Fitting a nanobody to the DUF6759 domain-containing protein from Chryseobacterium

This site posed a problem of mixed chemistry. A binder had to cover strands bearing small polar side chains, exposed hydrophobic groups and a lysine, beside a helical stretch bearing a glutamate. Polar groups shed water when buried, so each needed a suitable partner. The structures here were predicted, and every binding outcome was computed from them rather than measured.

Target sequence: MNPAAQTEREYQALIKTYKPETTDVLNSLLNDSSNSPNVSVSVENKSNCNMVLTISGNNYFKKIPIAANKTGSAMVPKNQNYNLSGMLCNSVYQKTKYIAGSFSIKLSN

Starting nanobody: QVQLVESGGGLVQVGGSLRLSCVVSGSISSYYEIGWYRQAPGKRREMVADIYPYGDTKYAGSVKGRFTISRDNAKKTSYLQMNNVKPEDTGVYYCRLRDEGEYWGQGTQVTVSS

Predicted starting complex, target first:
């Protein structure tokens, strides 16, 4: 089974139980949360394939299903390194990033 | 249920080599994080090495260059190759898997002797 098909299977399984954090992220961005232990991460899937984004840190691990051409969001503990990874159609995305403040990225292939 | 079984621990001479295995059983996704942690008597459990779901690796500074983590997806097995072992590598080595949950094995003892 090719990587895109494996990812689609995982996406379909995850969406059955996944609870979006979009409201929590929006509230964090609209309110003063400078002393909060968590910050928001938003990732736009600028591809025609569904994806599963993995965010992996010391005390945090989450898989986020992100539909084609949509944005996924989460609140993560700040001030640590994270591995951000996923399959973007047939291309692997992997990046280690120190997250100290809220940010957003667009992923395209 | 996901289960992890470590093997390959034992007694090894300073400067020697040992290979640990962790076999994963149960229903899991194709993209999981798996790694090795260790605990010496009187110390906290510490990370030794991890493989992220898409292949990136991470090592504790104290083992970098001496230990190598790998995985065989077809066999659902992770390996920790321990080379040039030191007395401070003595401890119980645990396999950890993260997917939609966090799972630990029961551990395998590694003892480094002079």
């Amino acid at each position: 089974m090719n990587p895109a098909a494996q990812t689609e299977r995982e996406y379909q399984a995850l969406i059955k139980t996944y609870k979006p954090e979009t409201t929590d992220v929006l509230n964090s961005l609209l309110n003063d949360s400078s002393n909060s232990p968590n910050v928001s991460v938003s990732v736009e899937n600028k591809s025609n394939c569904n994806m599963v984004l993995t965010i992996s840190g010391n005390n945090y691990f989450k898989k986020i299903p992100i539909a084609a051409n949509k944005t996924g969001s989460a609140m993560v503990p700040k001030n640590q390194n994270y591995n951000l990874s996923g399959m973007l159609c047939n291309s692997v995305y992997q990046k280690t990033k120190y997250i100290a403040g809220s940010f957003s990225i667009k992923l395209s292939n | 249920q996901v289960q992890l079984v470590e093997s390959g621990g034992g007694l090894v001479q300073v400067g020697g080599s040992l290979r640990l295995s962790c076999v994963v059983s149960g229903s899991i996704s194709s993209y999981y994080e798996i790694g090795w942690y260790r605990q010496a008597p009187g110390k906290r459990r510490e990370m030794v090495a991890d493989i992220y779901p898409y292949g990136d690796t991470k090592y504790a500074g104290s083992v970098k260059g001496r230990f190598t983590i790998s995985r065989d997806n077809a066999k659902k097995t992770s390996y920790l190759q321990m080379n040039n072992v030191k007395p401070e590598d003595t401890g119980v080595y645990y396999c950890r898997l993260r997917d939609e949950g966090e799972y630990w094995g029961q551990g395998t003892q590694v003892t480094v002797s002079s």

Numbering ran sequentially along each chain, not by an antibody scheme. Each candidate was built on the best design so far, the incumbent, and compared with it.

At the start, the binder's CDR1 loop reached target Q6 on the helix and S56, F61 and K63 on the strands. CDR2 lay across the strands, and CDR3 met the region around target F61 as well as K63 and L14.

In the model, D56->G appeared to leave the binder far worse at binding. This CDR2 aspartate had hydrogen-bonded to target N83 and Q94, whose amides suit a carboxylate. Glycine has no side chain to do that, and no reliable complex emerged. The starting design may have depended on those bonds.

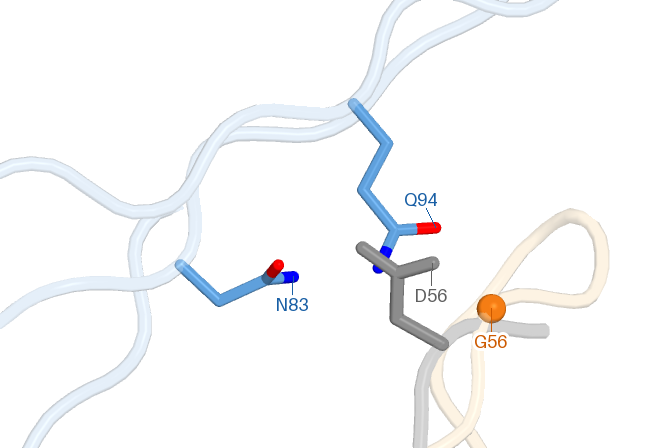
D56->G near target N83 and Q94, with the old side chain gray, the new one orange and target residues blue. In every panel, a dashed line is a polar contact in that particular model; a bond that most other predictions lack is treated as absent in the text.

Under R98->S, predicted affinity moved sharply downward. The CDR3 arginine had lain against target F61 while hydrogen-bonding to S56 and the backbone of G57. Serine was probably too short for either job, and the model could not place the binder convincingly.

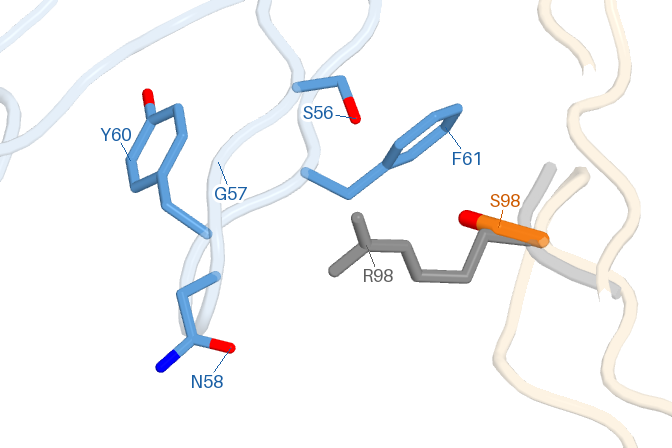
R98->S, laid onto the earlier pose, near target S56, G57 and F61.

The R98->N variant's computed affinity decreased steeply, and its placement was uncertain. Asparagine can donate hydrogen bonds, but it lacks arginine's reach, charge and broad guanidinium face. Polarity alone seemed insufficient at this position.

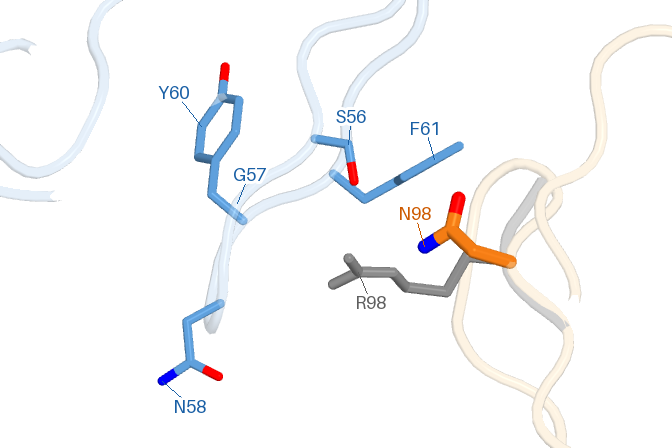
R98->N, laid onto the earlier pose, near target S56, G57 and F61.

Following S30->P + D56->G + R98->L, the predicted complex was much less stable. S30 in CDR1 had only grazed target Q6, but the other swaps removed side-chain bonds to target N83, Q94, S56 and G57. No trustworthy arrangement remained, and the blame could not be divided.

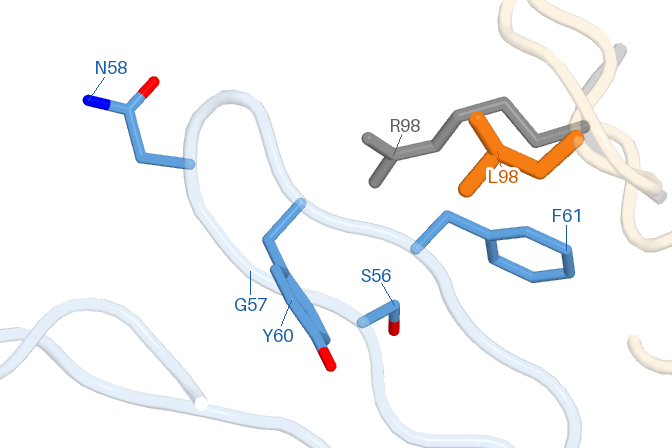
R98->L near target S56, G57 and F61.

Carrying Y31->E, the binder was predicted to bind far worse than the incumbent. The CDR1 tyrosine had rested against target Q6 and hydrogen-bonded to it, while its backbone bonded to K63. Glutamate removed the ring and put a negative charge near target E10. Repulsion was a plausible cause, though no dependable structure was available to show it.

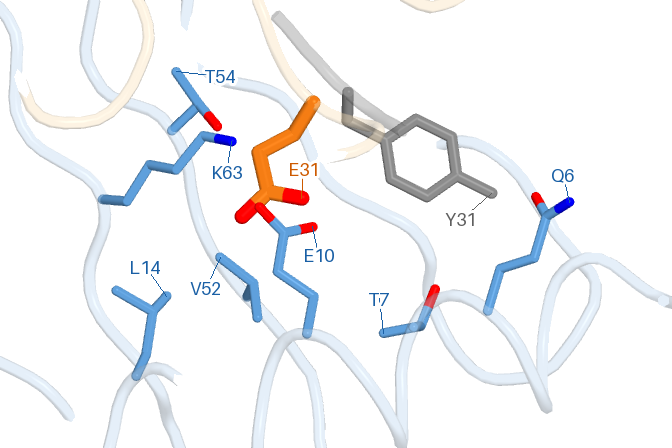
Y31->E, laid onto the earlier pose, near target Q6, E10 and K63.

In the model, D56->Y + R98->Y + D99->Q appeared to leave binding much weaker. D99 in CDR3 had formed a salt bridge with target K63 while sitting close to the like-charged E10. Glutamine would remove both the attraction and the repulsion, and the tyrosines replaced two hydrogen-bonding charges with bulky rings. The pose was unresolved, so these effects could not be separated.

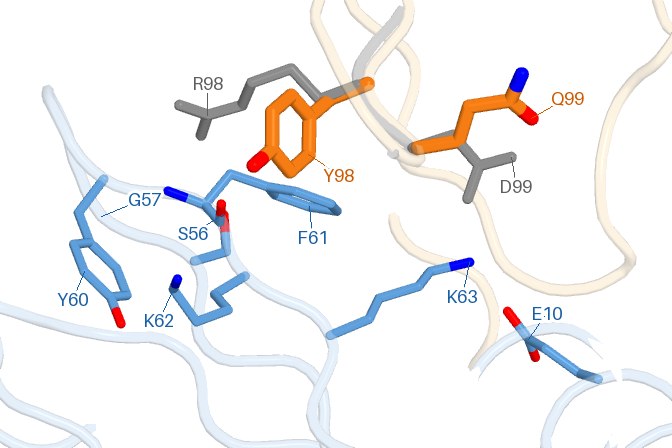
R98->Y and D99->Q, laid onto the earlier pose, near target E10, S56, F61 and K63.

Under Y52->N + Y54->L + D56->L, computed affinity fell a long way. Binder Y52 had covered target S56 and N83, while Y54 had spread over S85, G86, M87 and V92. Flat rings suit strands with such small or hydrophobic residues. Losing both, along with the aspartate's bonds, probably stripped too much from CDR2, and no credible complex formed.

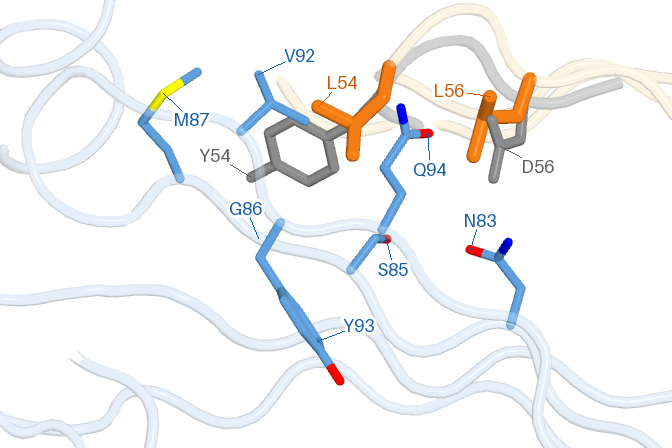
Y54->L and D56->L, laid onto the earlier pose, near target N83, S85, M87, V92 and Q94.

The G55->L + R98->D + D99->E variant's predicted affinity decreased greatly, with no settled position on the target. G55 in CDR2 had only brushed target Q94, and the swap at 99 kept its charge. The reversal at 98 was the likeliest culprit, since aspartate cannot donate hydrogen bonds to backbone carbonyls, but it was not tested alone.

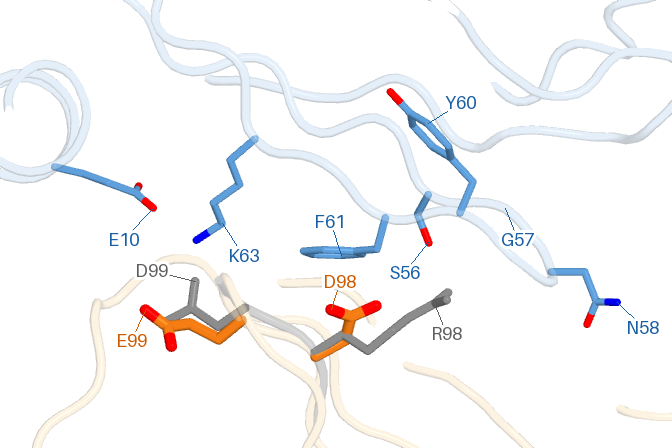
R98->D and D99->E, laid onto the earlier pose, near target E10, G57, F61 and K63.

Following R98->V, the modelled complex was far less stable, and its geometry was unreliable. Valine offered a hydrophobic surface for target F61, but it is short and has no side-chain donor for S56 or G57.

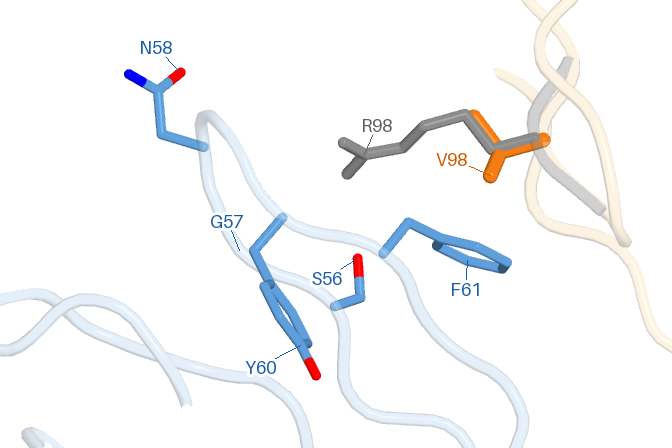
R98->V, laid onto the earlier pose, near target S56, G57 and F61.

Carrying S29->H + G55->L, the binder was predicted to bind better than the incumbent. In CDR1, the serine's hydrogen bond to target K63 gave way to a histidine resting against E10. L55 still only skimmed target Q94, and binder D56 lost its bond to N83. The new contact with the helix may have helped, but the contacts did not clearly explain the gain. Both swaps were carried forward.

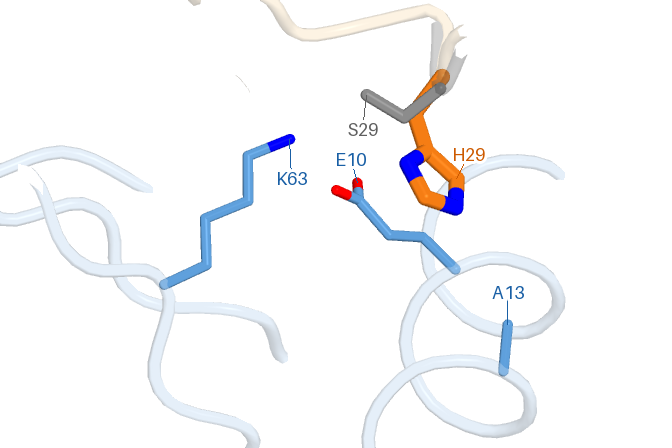
S29->H near target E10, A13 and K63.

In the model, R98->L appeared to leave the binder far worse at binding. In the new incumbent, the arginine also bonded to the backbone of target Y60. Leucine could make none of its hydrogen bonds, and no convincing pose survived. Even a larger hydrophobic side chain seemed unable to replace arginine beside target F61.

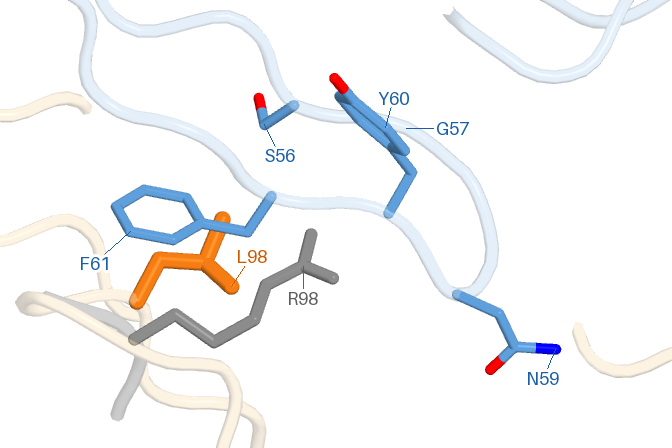
R98->L near target S56, G57, Y60 and F61.

Under Y31->T + Y54->T + R98->F, expected affinity dropped heavily. The threonines removed rings that had covered target Q6 and the patch around M87, and phenylalanine lacked the arginine's donors. All three loops were altered and the binder could not be positioned with confidence, so no single swap could be blamed.

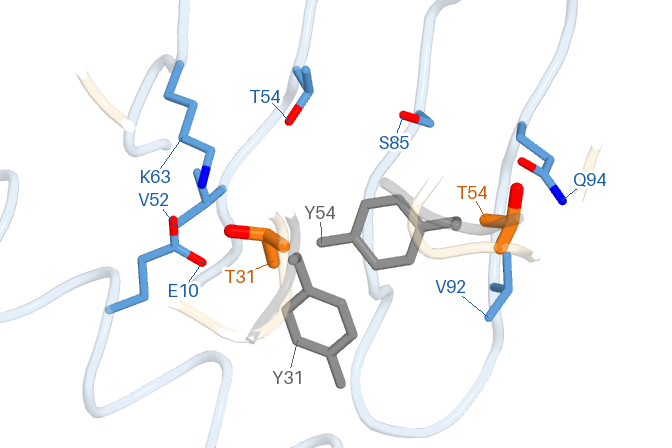
Y54->T and Y31->T, laid onto the earlier pose, near target E10, K63, S85 and V92.

The Y31->R variant's predicted affinity increased. The tyrosine had touched target Q6 and M87. Arginine gave up M87 and the hydrogen bond to Q6, but still lay along Q6 and kept the backbone bond to K63. It added hydrogen bonds to target T7 and the backbone of P3, plus a salt bridge with E10, while binder H29 lost contact with E10. A long, positive donor apparently suited this helix, which also fitted the earlier result with glutamate. This design became the incumbent.

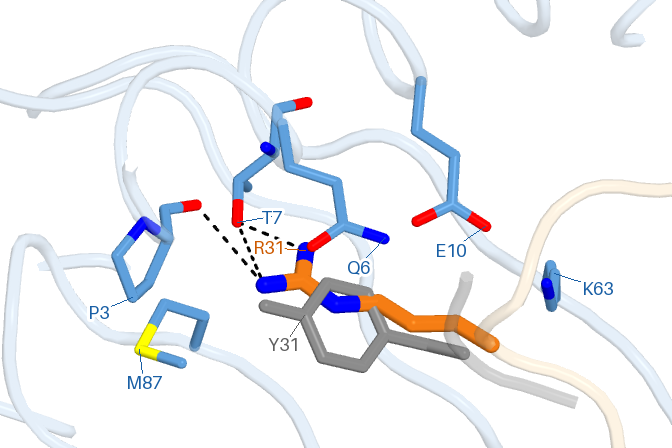
Y31->R near target P3, Q6, T7, E10 and K63.

Following R31->W + Y54->P, the computed complex was much less stable, with no dependable pose. Tryptophan could not form the salt bridge with target E10. Proline removed the ring from the patch around target M87, and it also lacks the backbone NH that may have supplied the bond to Q94. Either swap could have been responsible.

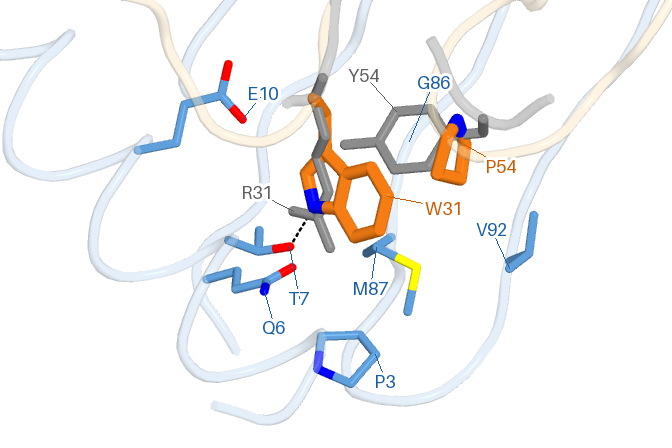
R31->W and Y54->P near target T7, E10, M87 and V92.

Carrying E33->Q + D56->G + D99->E, the binder was predicted to bind better than the incumbent. Q33 in CDR1 kept the bond to target S56 and the contact with F61, now without a charge. G56 retained only the backbone bond to target Q94. E99 merely grazed target F61 and K63, shedding both the salt bridge and the close approach to E10. Binder S30 now touched target E10 and bonded to K63, R31 gained a backbone bond to E10, and R98 lost its bond to Y60.

Less negative charge at the interface and a closer CDR1 fit may have helped, though no swap was isolated. D56->G had been very costly by itself in the starting design, so its effect evidently depended on the surrounding sequence. All three swaps were kept.

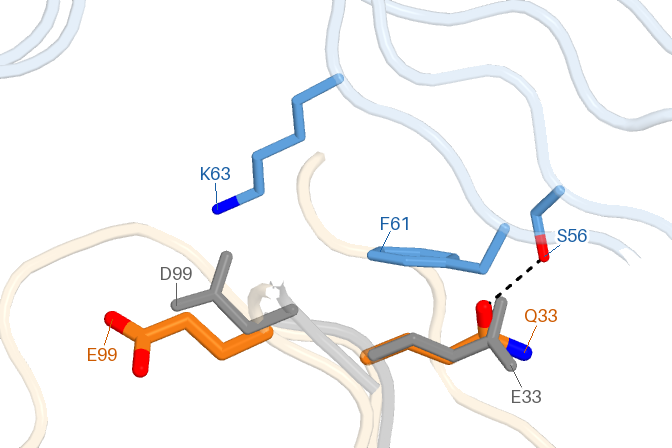
E33->Q and D99->E near target S56, F61 and K63.

In the model, S30->D appeared to leave binding far weaker. The serine had sat against target E10 and bonded to K63, whereas aspartate only brushed Q6. Binder R31 also lost its backbone bond to E10. The added carboxylate was probably repelled by that glutamate, displacing the loop.

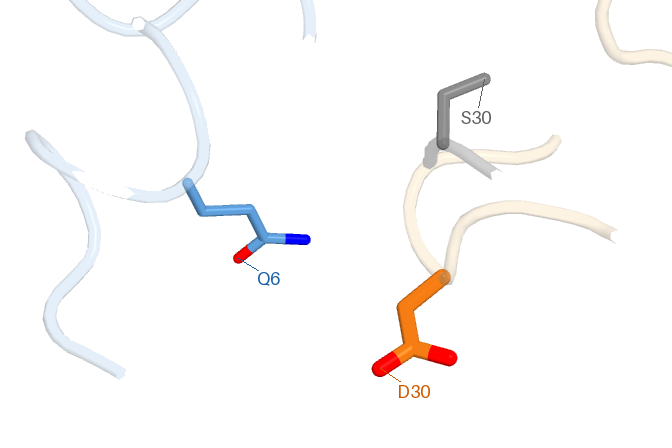
S30->D near target Q6, with the old binder laid onto the new pose.

Under Y52->V, predicted affinity moved far downward, and the binder's placement became doubtful. Valine probably could not span target S56 and N83 as the ring had. This single swap suggested that the tyrosine's broad surface mattered even without a hydrogen bond.

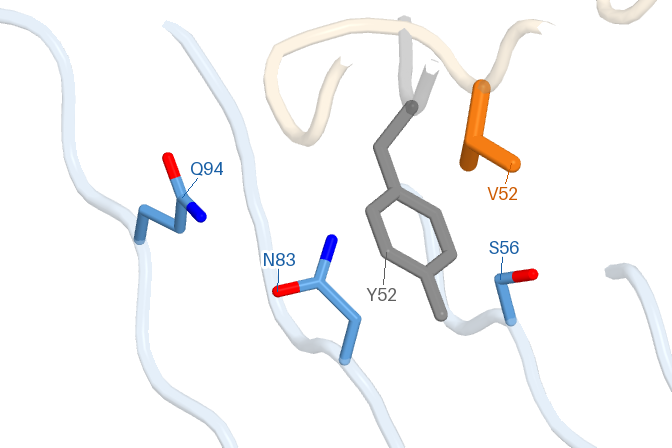
Y52->V near target S56, N83 and Q94.

The S30->A variant's computed affinity was roughly maintained. Alanine kept the contact with target E10 but lost the bond to K63. That bond thus seemed dispensable, and being small and uncharged seemed to matter more. The incumbent kept its serine.

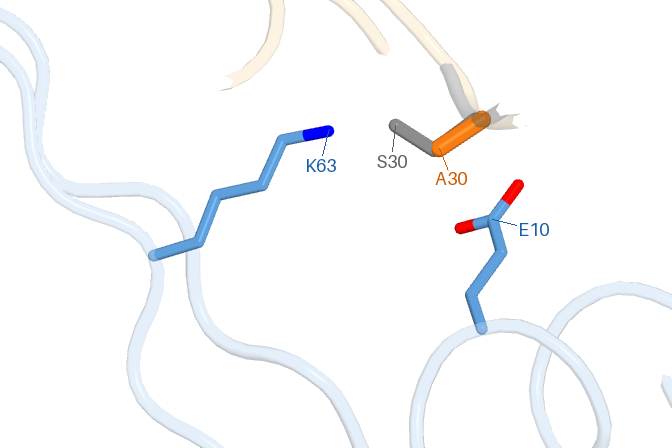
S30->A near target E10 and K63.

Following S30->P + R31->L, the predicted complex was far less stable. Proline still touched target E10 but made no bond to K63. Leucine kept the backbone bond to K63, yet lay on the target's strands at V52, T54 and K63, abandoning the arginine's network on the helix. Binder G56 lost its bond to target Q94. A new salt bridge from binder E99 to K63 and a restored bond from R98 to Y60 did not compensate. Losing R31 was the likelier cause, though the proline may have contributed.

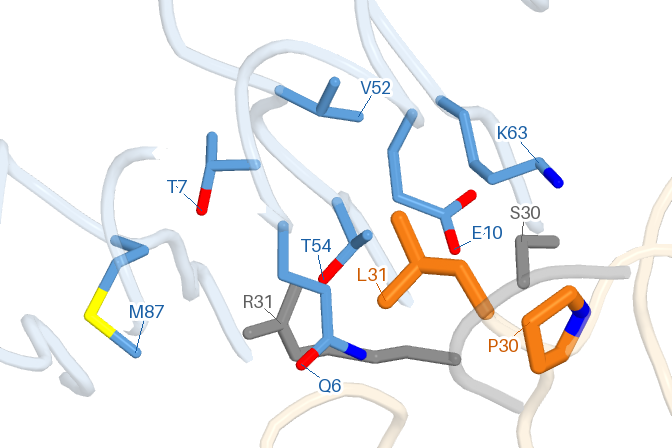
R31->L and S30->P near target E10, V52, T54 and K63.

The best design overall therefore carried S29->H + Y31->R + E33->Q + G55->L + D56->G + D99->E. It was predicted to bind far better than the starting nanobody, with a confidently modelled interface.

Final nanobody: QVQLVESGGGLVQVGGSLRLSCVVSGSIHSRYQIGWYRQAPGKRREMVADIYPYLGTKYAGSVKGRFTISRDNAKKTSYLQMNNVKPEDTGVYYCRLREEGEYWGQGTQVTVSS

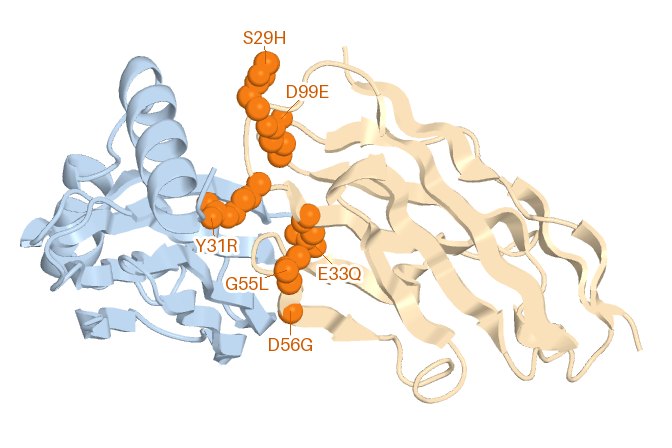
The whole final complex, with the target pale blue, the binder pale orange and side chains that differ from the start as orange spheres.

For this target, the predictions favored an arginine at each of two binder positions. R31 engaged the target's helix from P3 to E10, while R98 lay against F61 and, in the final model, bonded to the backbone of G57 and N58. On the strands, they favored Y52 over target S56 and N83. The best design also held P53 against target T54 and F61, Y54 over S85 to M87, Q33 bonded to S56, and the backbone of G56 bonded to Q94, although the separate worth of these was not established. Position 30 did well with a small, neutral side chain. The predictions argued against acids at 30 or 31 near target E10, against shrinking Y52, against replacing R98 with shorter polar or hydrophobic residues, and against assuming that a swap at 56 would behave alike in every background.